# Minibinder mutations at an acyltransferase interface

The target was the RTX toxin-activating lysine-acyltransferase from Roseibium.

Target sequence: MQKIDPALGATTTEVNSAIYETVGQIVSLLSHSPMHRHFPVSDVTDLILPPVLKGQYRLYKNEFGAAIALVYWGYFSDQARDKFLGCKDILSIDEWTSGSTVFVTDFIAPFGQAKSIVKDLKTNVFPNDVVYALRYEGVGKPRTSVSKFYGINAKNSA

Starting binder sequence: MEKNNFPPIQQLIIRRAAERADGASIAMFEDLLEVVTDPDNRAYVQEVKDRAEIEYAERLAAQ

Backbone model:
């Protein structure tokens, strides 16, 4: 992890400028989601911003440049994965990059682009990886379970 | 009742909203009840909404 030196204000300003545009696009997207549109600013900064600052996200836009979906993920140690699954506390910025397990933690697509996003993740973002995610299993099974998918170059099972 | 089928990030969002118990939190729960169909998730959201409404009303009465 590289620290930002306050004495390098111009470099910090350029990085801050890019993140401001991204955060604005994310907030615009959140306004269309029943779960997220009532977020206080602290939920954006505590829950969404840490993986975004690490570059562990993909923001999807339509032909007019408007944000239509966001996916973000962690690279988890066993401890960070278990903390996330326990859903009691926020993860620290270092916990988002704590190990080697790729775990998609949220998938915000209020306009229904899920299939194309999963294809993009398998093809372009994680072509060589096993990726873990959460899935509703349906009636008569565990409610939500951990599932996995494989990038296009990854072999089934390890 | 803590039984629900929300993914962990959404459970955390709902818990943080329930702790705030403010007008925006109640609006979130109302919006969720318009779209959530899973019976356990609906019951959970209804329970946290009811508790938030009581807490919110108590704060307004104390003004």
């Amino acid at each position: 992890m590289q620290k930002i030196d306050p004495a390098l204000g111009a470099t910090t300003t350029e990085v801050n400028s890019a993140i401001y545009e991204t955060v604005g696009q994310i907030v615009s997207l959140l306004s269309h989601s029943p779960m997220h549109r009532h977020f206080p600013v602290s939920d954006v900064t505590d829950l969404i911003l840490p993986p975004v600052l690490k570059g562990q996200y993909r923001l999807y836009k339509n032909e007019f440049g408007a944000a239509i979906a966001l996916v973000y993920w962690g690279y988890f140690s066993d401890q960070a994965r278990d903390k996330f699954l326990g859903c009691k506390d926020i993860l620290s910025i270092d916990e988002w990059t704590s190990g080697s397990t790729v775990f998609v933690t949220d998938f915000i697509a209020p306009f229904g682009q899920a299939k194309s996003i999963v294809k993009d993740l398998k093809t372009n973002v994680f072509p060589n990886d096993v990726v873990y995610a959460l899935r509703y299993e349906g009636v008569g099974k565990p409610r939500t379970s951990v599932s996995k998918f494989y990038g296009i170059n990854a072999k089934n099972s390890a | 009742m803590e039984k629900n089928n929300f993914p962990p990030i959404q459970q955390l969002i709902i818990r943080r909203a329930a702790e705030r118990a403010d007008g925006a939190s109640i609006a979130m729960f109302e919006d969720l009840l318009e779209v959530v169909t899973d019976p356990d998730n609906r019951a959970y959201v209804q329970e946290v909404k009811d508790r938030a409404e009581i807490e919110y009303a108590e704060r307004l009465a104390a003004q």

All structures and binding outcomes described here were computed, not measured.

## Helix 1 and its neighbours

The first variant, Pro8→Phe with Leu12→Tyr, was predicted to bind far more weakly than the starting design, which remained the running best. In helix 1, Phe8 kept target Leu85 and Leu134 but exchanged Phe84 for Arg135 and Thr144, while Tyr12 left target Asp89 and Ile90 for Phe84 and Cys87. Binder Asn5 also lost its contacts, suggesting that the larger rings disturbed the adjoining loop.

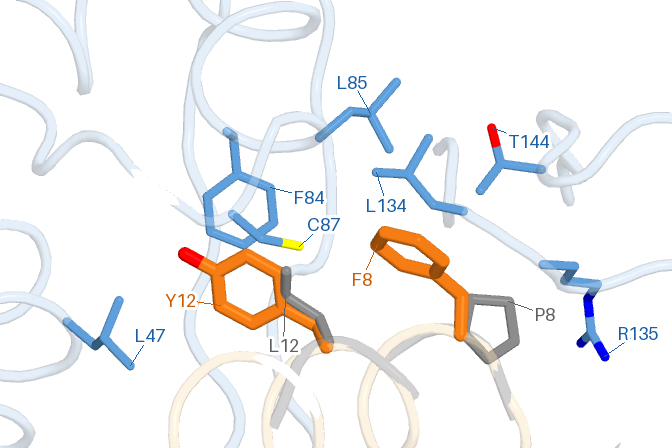
Pro8→Phe and Leu12→Tyr near target Leu47, Phe84 and Leu134, with old side chains gray, new ones orange and target residues blue. These views use one predicted model apiece and draw its polar contacts as dashes; the text goes by what most predictions agree on, which may be fewer bonds.

Arg20→Trp with Asp31→Ser was expected to hurt greatly. Binder Arg20 had formed a salt bridge with target Asp43, whereas Trp20 found no lasting partner. In helix 2, Ser31 still touched target His38 but lacked aspartate's hydrogen bond to it and salt bridge to Arg37. Losing these charge pairs probably contributed.

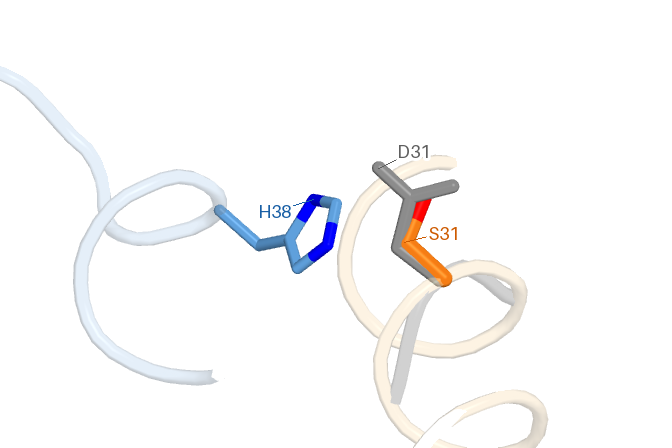
Asp31→Ser beside target His38.

Predicted binding was much weaker with Ile14→Leu, Arg20→Lys, Ala24→Val and Asp38→Ser. Binder Ile14 had rested against target Met35, binder Arg20 had paired with target Asp43, and binder Asp38 had hydrogen-bonded to target Tyr136. The variant could not be placed reliably, so the damaging change was unclear.

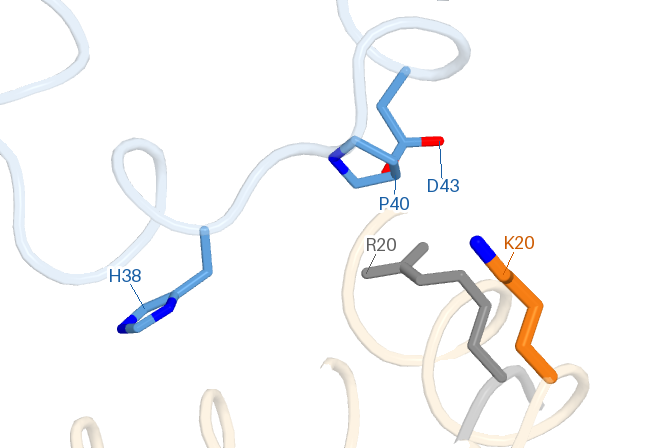
Arg20→Lys near target His38, Pro40 and Asp43.

## The N-terminal loop

Asn5→Val gave a better predicted binder and became the running best. Val5 stayed against target Arg143 but lost the backbone hydrogen bond to Thr144. Nearby, binder Ile9 traded target Leu47 for Phe84 and Thr105, and binder Leu12 traded target Ile90 for Cys87. The benefit may have come from this resettling of helix 1.

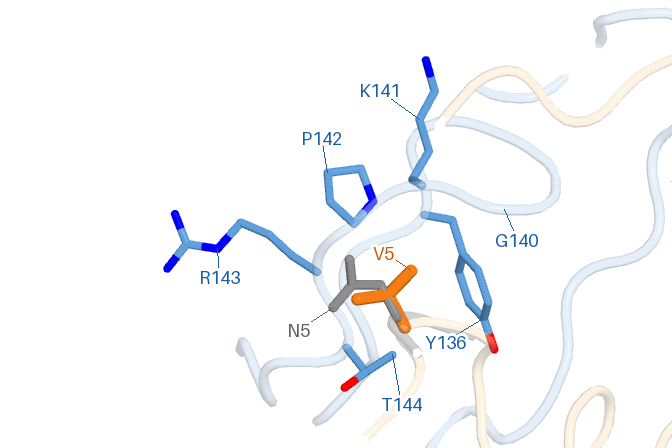
Asn5→Val near target Tyr136, Arg143 and Thr144.

## Charged and nonpolar sites on the helices

The variant carrying Arg16→Trp and Leu32→Val was expected to be a much weaker binder than the running best. Binder Arg16 had formed salt bridges with target Asp43 and Asp46, and binder Leu32 had covered target Pro34 and Met35. No dependable pose emerged, but tryptophan cannot supply that charge, and valine has less reach than leucine.

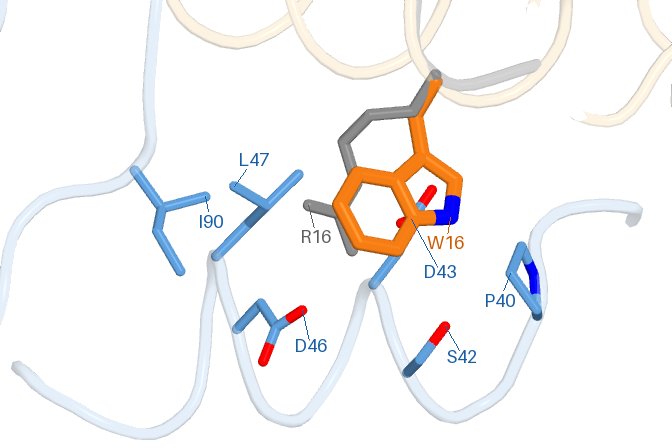
Arg16→Trp, overlaid on the earlier pose, near target Asp43, Asp46 and Leu47.

Arg16→Lys alone was predicted to bind more weakly. Lysine preserved the salt bridge to target Asp43 but lost Asp46. Positive charge was apparently not enough: arginine's longer reach and broad guanidinium group probably let it span both carboxylates.

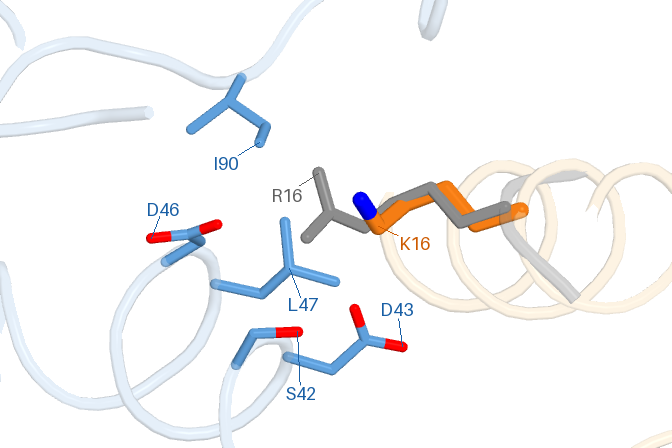
Arg16→Lys near target Asp43 and Asp46.

Together, Asp31→Ile and Leu32→Phe made a poorer predicted binder. Ile31 lay against target His38 but could not reproduce the polar bonds to Arg37 and His38. Phe32 kept target Met35 and exchanged Pro34 for Phe39. The pose shifted, and binder Ile9 lost target Thr105 and Asp106. Either the missing charge or the added bulk could have been responsible.

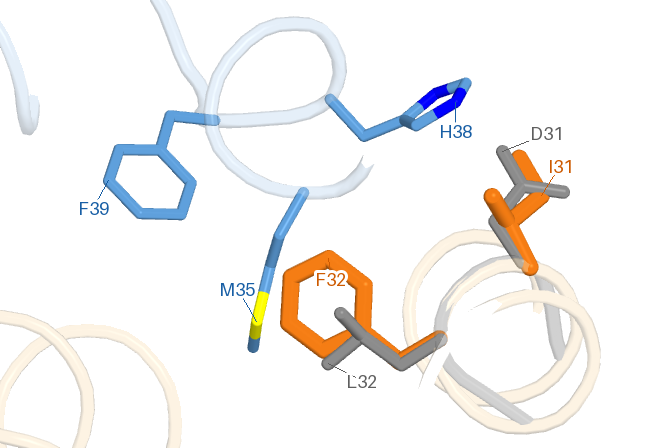
Asp31→Ile and Leu32→Phe near target Met35, His38 and Phe39.

Asn41→Gly left predicted binding essentially unchanged and was not kept. In helix 3, Asn41 had only grazed target Pro142, and glycine made no persistent contact, so there seemed little to lose.

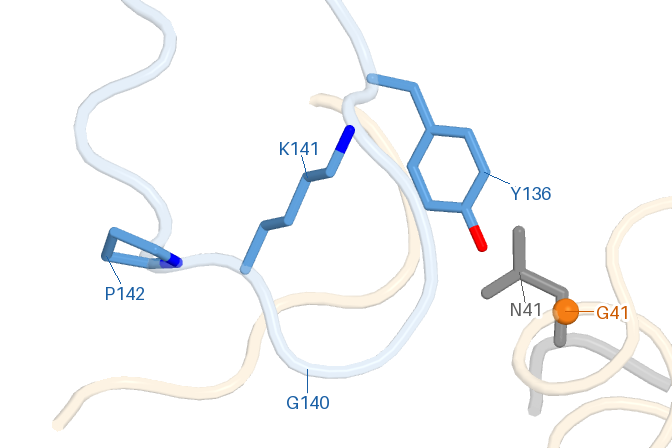
Asn41→Gly near target Tyr136, Lys141 and Pro142.

With Arg15→Lys and Val36→Ser, the design was predicted to bind more tightly, and both mutations entered the running best. Lys15 retained the hydrogen bond to the backbone of target Cys87, while neither residue at binder position 36 steadily touched the target. Binder Asp38 gained a salt bridge to target Arg143. Serine may have let that binder loop adjust, although neither mutation was tested alone.

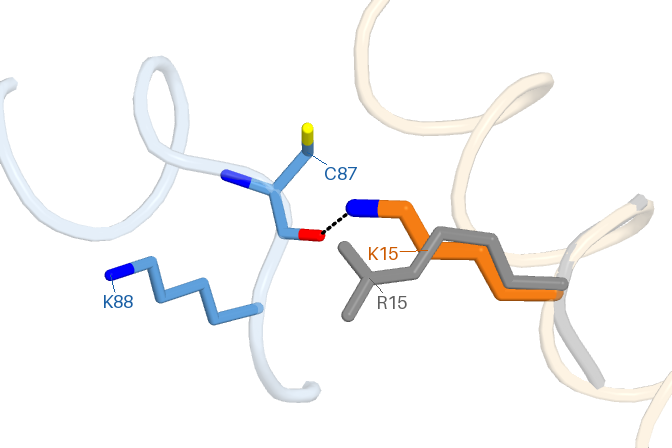
Arg15→Lys beside target Cys87 and Lys88.

## Around target Met35 and Phe84

Combining Gln10→Ile, Arg20→Lys, Met28→Leu and Leu32→Phe made predicted binding far weaker. Ile10 could not keep the hydrogen bond that Gln10 made to target Asp106 in the running best, and Lys20 lost target Pro40. Leu28 exchanged target Phe39 for Pro40, while Phe32 left Pro34 for His38 and Phe39. The pose shifted, as in the earlier Phe32 variant, hinting that the ring fitted awkwardly.

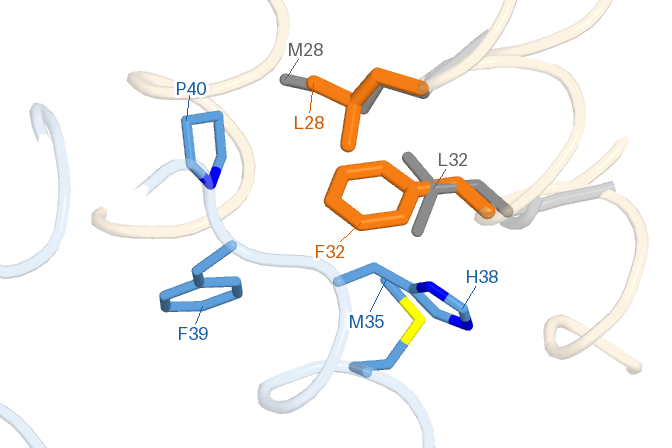
Met28→Leu and Leu32→Phe near target Met35, His38, Phe39 and Pro40.

Val5→Asn, Ile9→Met, Ala24→Ser and Met28→Leu were together expected to help, and all were carried into the running best. Met9 kept target Phe84, Trp96, Thr105 and Asp106 and added Leu47, plausibly because its longer, flexible chain suited this largely nonpolar pocket. The restored Asn5 regained its backbone hydrogen bond to target Thr144. Leu28 traded target Phe39 for Met35, and Ser24, like alanine, only brushed target His38. No single mutation could be credited.

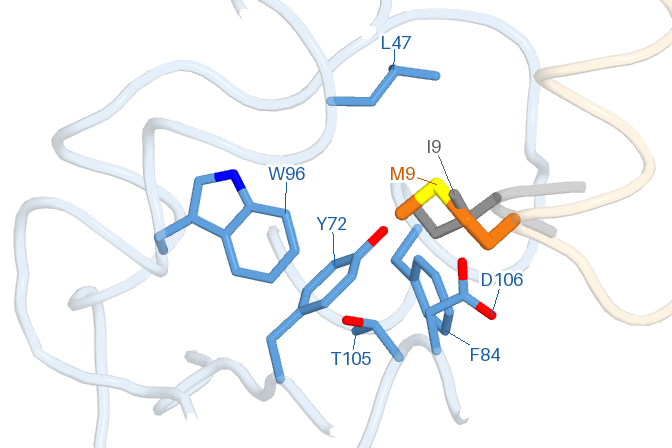
Ile9→Met among target Leu47, Phe84, Trp96, Thr105 and Asp106.

Met9→Ile with Leu28→Phe produced a far poorer predicted binder. Ile9 retained only target Asp106. Phe28 had the same partners as leucine, but binder Ile14 lost target Met35 and binder Ala27 lost target His38. Because isoleucine had reached more of the pocket in earlier designs, crowding by Phe28 may have shared the blame.

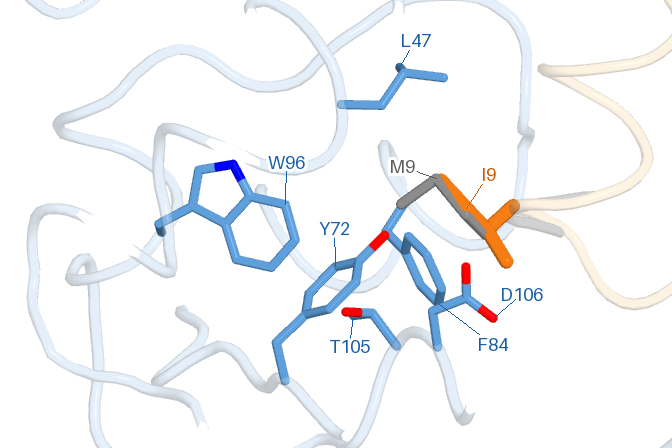
Met9→Ile among target Leu47, Phe84, Trp96, Thr105 and Asp106.

Ser24→His with Ala27→Leu was expected to make little difference, and the running best stood. His24 still only skimmed target His38, and Leu27 leaned on it as alanine had. The larger side chains found no new partners.

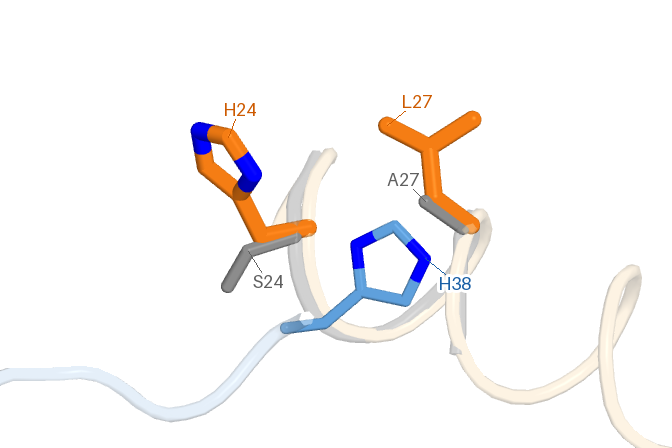
Ser24→His and Ala27→Leu beside target His38.

The single mutation Gln10→Leu was expected to hurt badly. Both side chains touched target Met35, so the local contacts did not explain the result. Elsewhere, binder Phe6, Pro7 and Met9 lost target Met35, Leu134 and Trp96, respectively. Glutamine may have helped seat this segment, even though its hydrogen bond to target Asp106 was already absent from the running best.

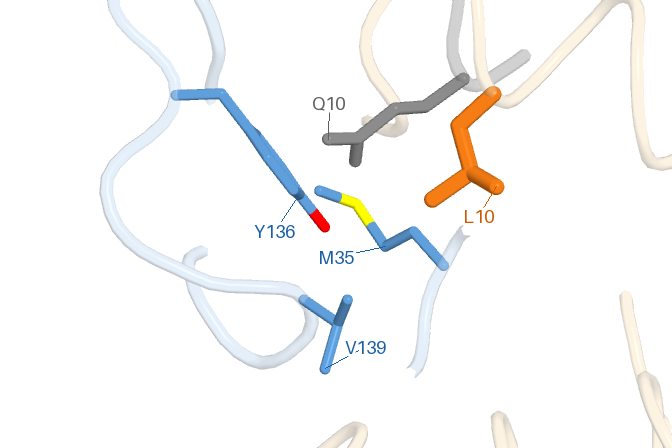
Gln10→Leu near target Met35, Tyr136 and Val139.

## Loops and flanking helix positions

A variant with Asn5→Asp, Ala27→Gly, Leu28→Phe and Asp38→Ser was predicted to bind much more weakly. Asp5 gained a salt bridge to target Arg143 but lost Tyr136 and the backbone hydrogen bond to Thr144. Ser38 gave up the hydrogen bond to target Tyr136, and Gly27 scarcely reached target His38. As in the other Phe28 variant, binder Ile14 lost target Met35. The new charge pair apparently could not offset these losses.

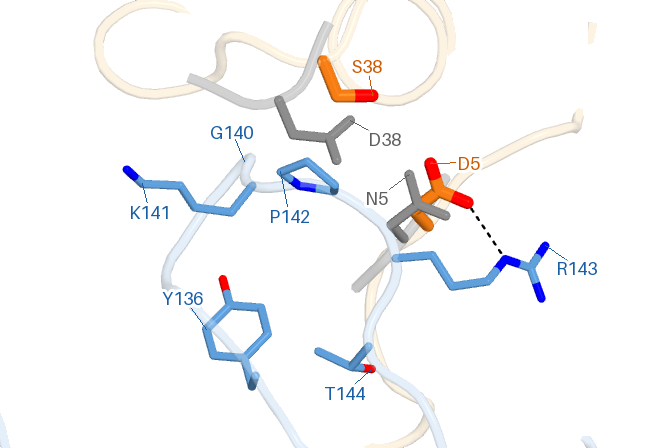
Asn5→Asp and Asp38→Ser near target Tyr136, Arg143 and Thr144.

Gln11→Phe, Lys15→Thr, Ala27→Tyr and Leu28→Lys yielded a much poorer predicted binder. Previously, binder Gln11 and Lys15 had engaged target Cys87, while binder Ala27 and Leu28 had lain against target His38. The new pose was too uncertain to interpret, though threonine's short reach and a charge beside target Met35 were plausible liabilities.

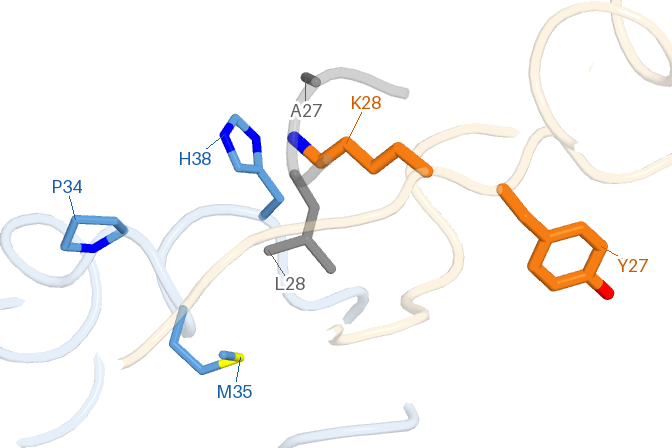
Ala27→Tyr and Leu28→Lys, overlaid on the earlier pose, near target Pro34, Met35 and His38.

After Phe6→Pro and Ile14→Asn, predicted binding was far weaker. Both original side chains had made nonpolar contact with target Met35. No reliable placement was found, but proline restricts the backbone and asparagine is polar, so the pair may have stripped hydrophobic cover from that methionine.

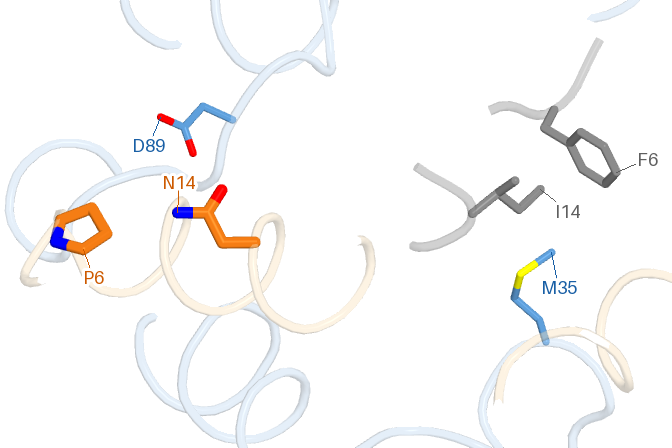
Phe6→Pro and Ile14→Asn, overlaid on the earlier pose, near target Met35 and Asp89.

## The whole interface

The overall best design carried Ile9→Met, Arg15→Lys, Ala24→Ser, Met28→Leu and Val36→Ser, with position 5 back at asparagine. It was expected to be a far stronger binder than the start, and its interface was modelled with confidence.

Final binder sequence: MEKNNFPPMQQLIIKRAAERADGSSIALFEDLLEVSTDPDNRAYVQEVKDRAEIEYAERLAAQ

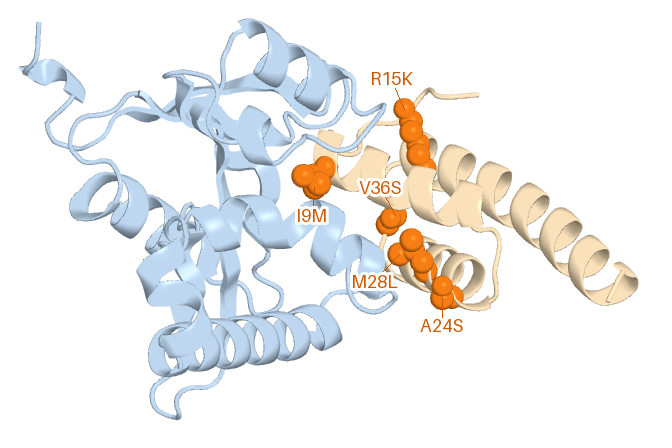
The final complex, with the target pale blue, the binder pale orange and side chains that differ from the start as orange spheres.

The predictions favored nonpolar coverage of two target regions. Binder Pro8, Met9 and Leu12 occupied the area around target Leu47, Phe84 and Trp96, with flexible methionine spanning the pocket. Binder Phe6, Ile13, Ile14, Leu28 and Leu32 surrounded target Met35.

Among polar residues, single mutations supported arginine over lysine at binder position 16, facing target Asp43 and Asp46, and glutamine over leucine at position 10. Evidence from combined mutations also favored keeping binder Arg20 opposite target Asp43, binder Asp31 opposite target Arg37 and His38, binder Asp38 beside target Tyr136, and a long hydrogen-bond donor at position 15 for target Cys87.

Binder positions 24, 27 and 41 tolerated some change, and position 5 accepted asparagine or valine. The predictions disfavored variants that removed the helices' salt bridges or put aromatic rings at binder positions 8, 12, 16, 20, 28 or 32, although those changes were always tested alongside others.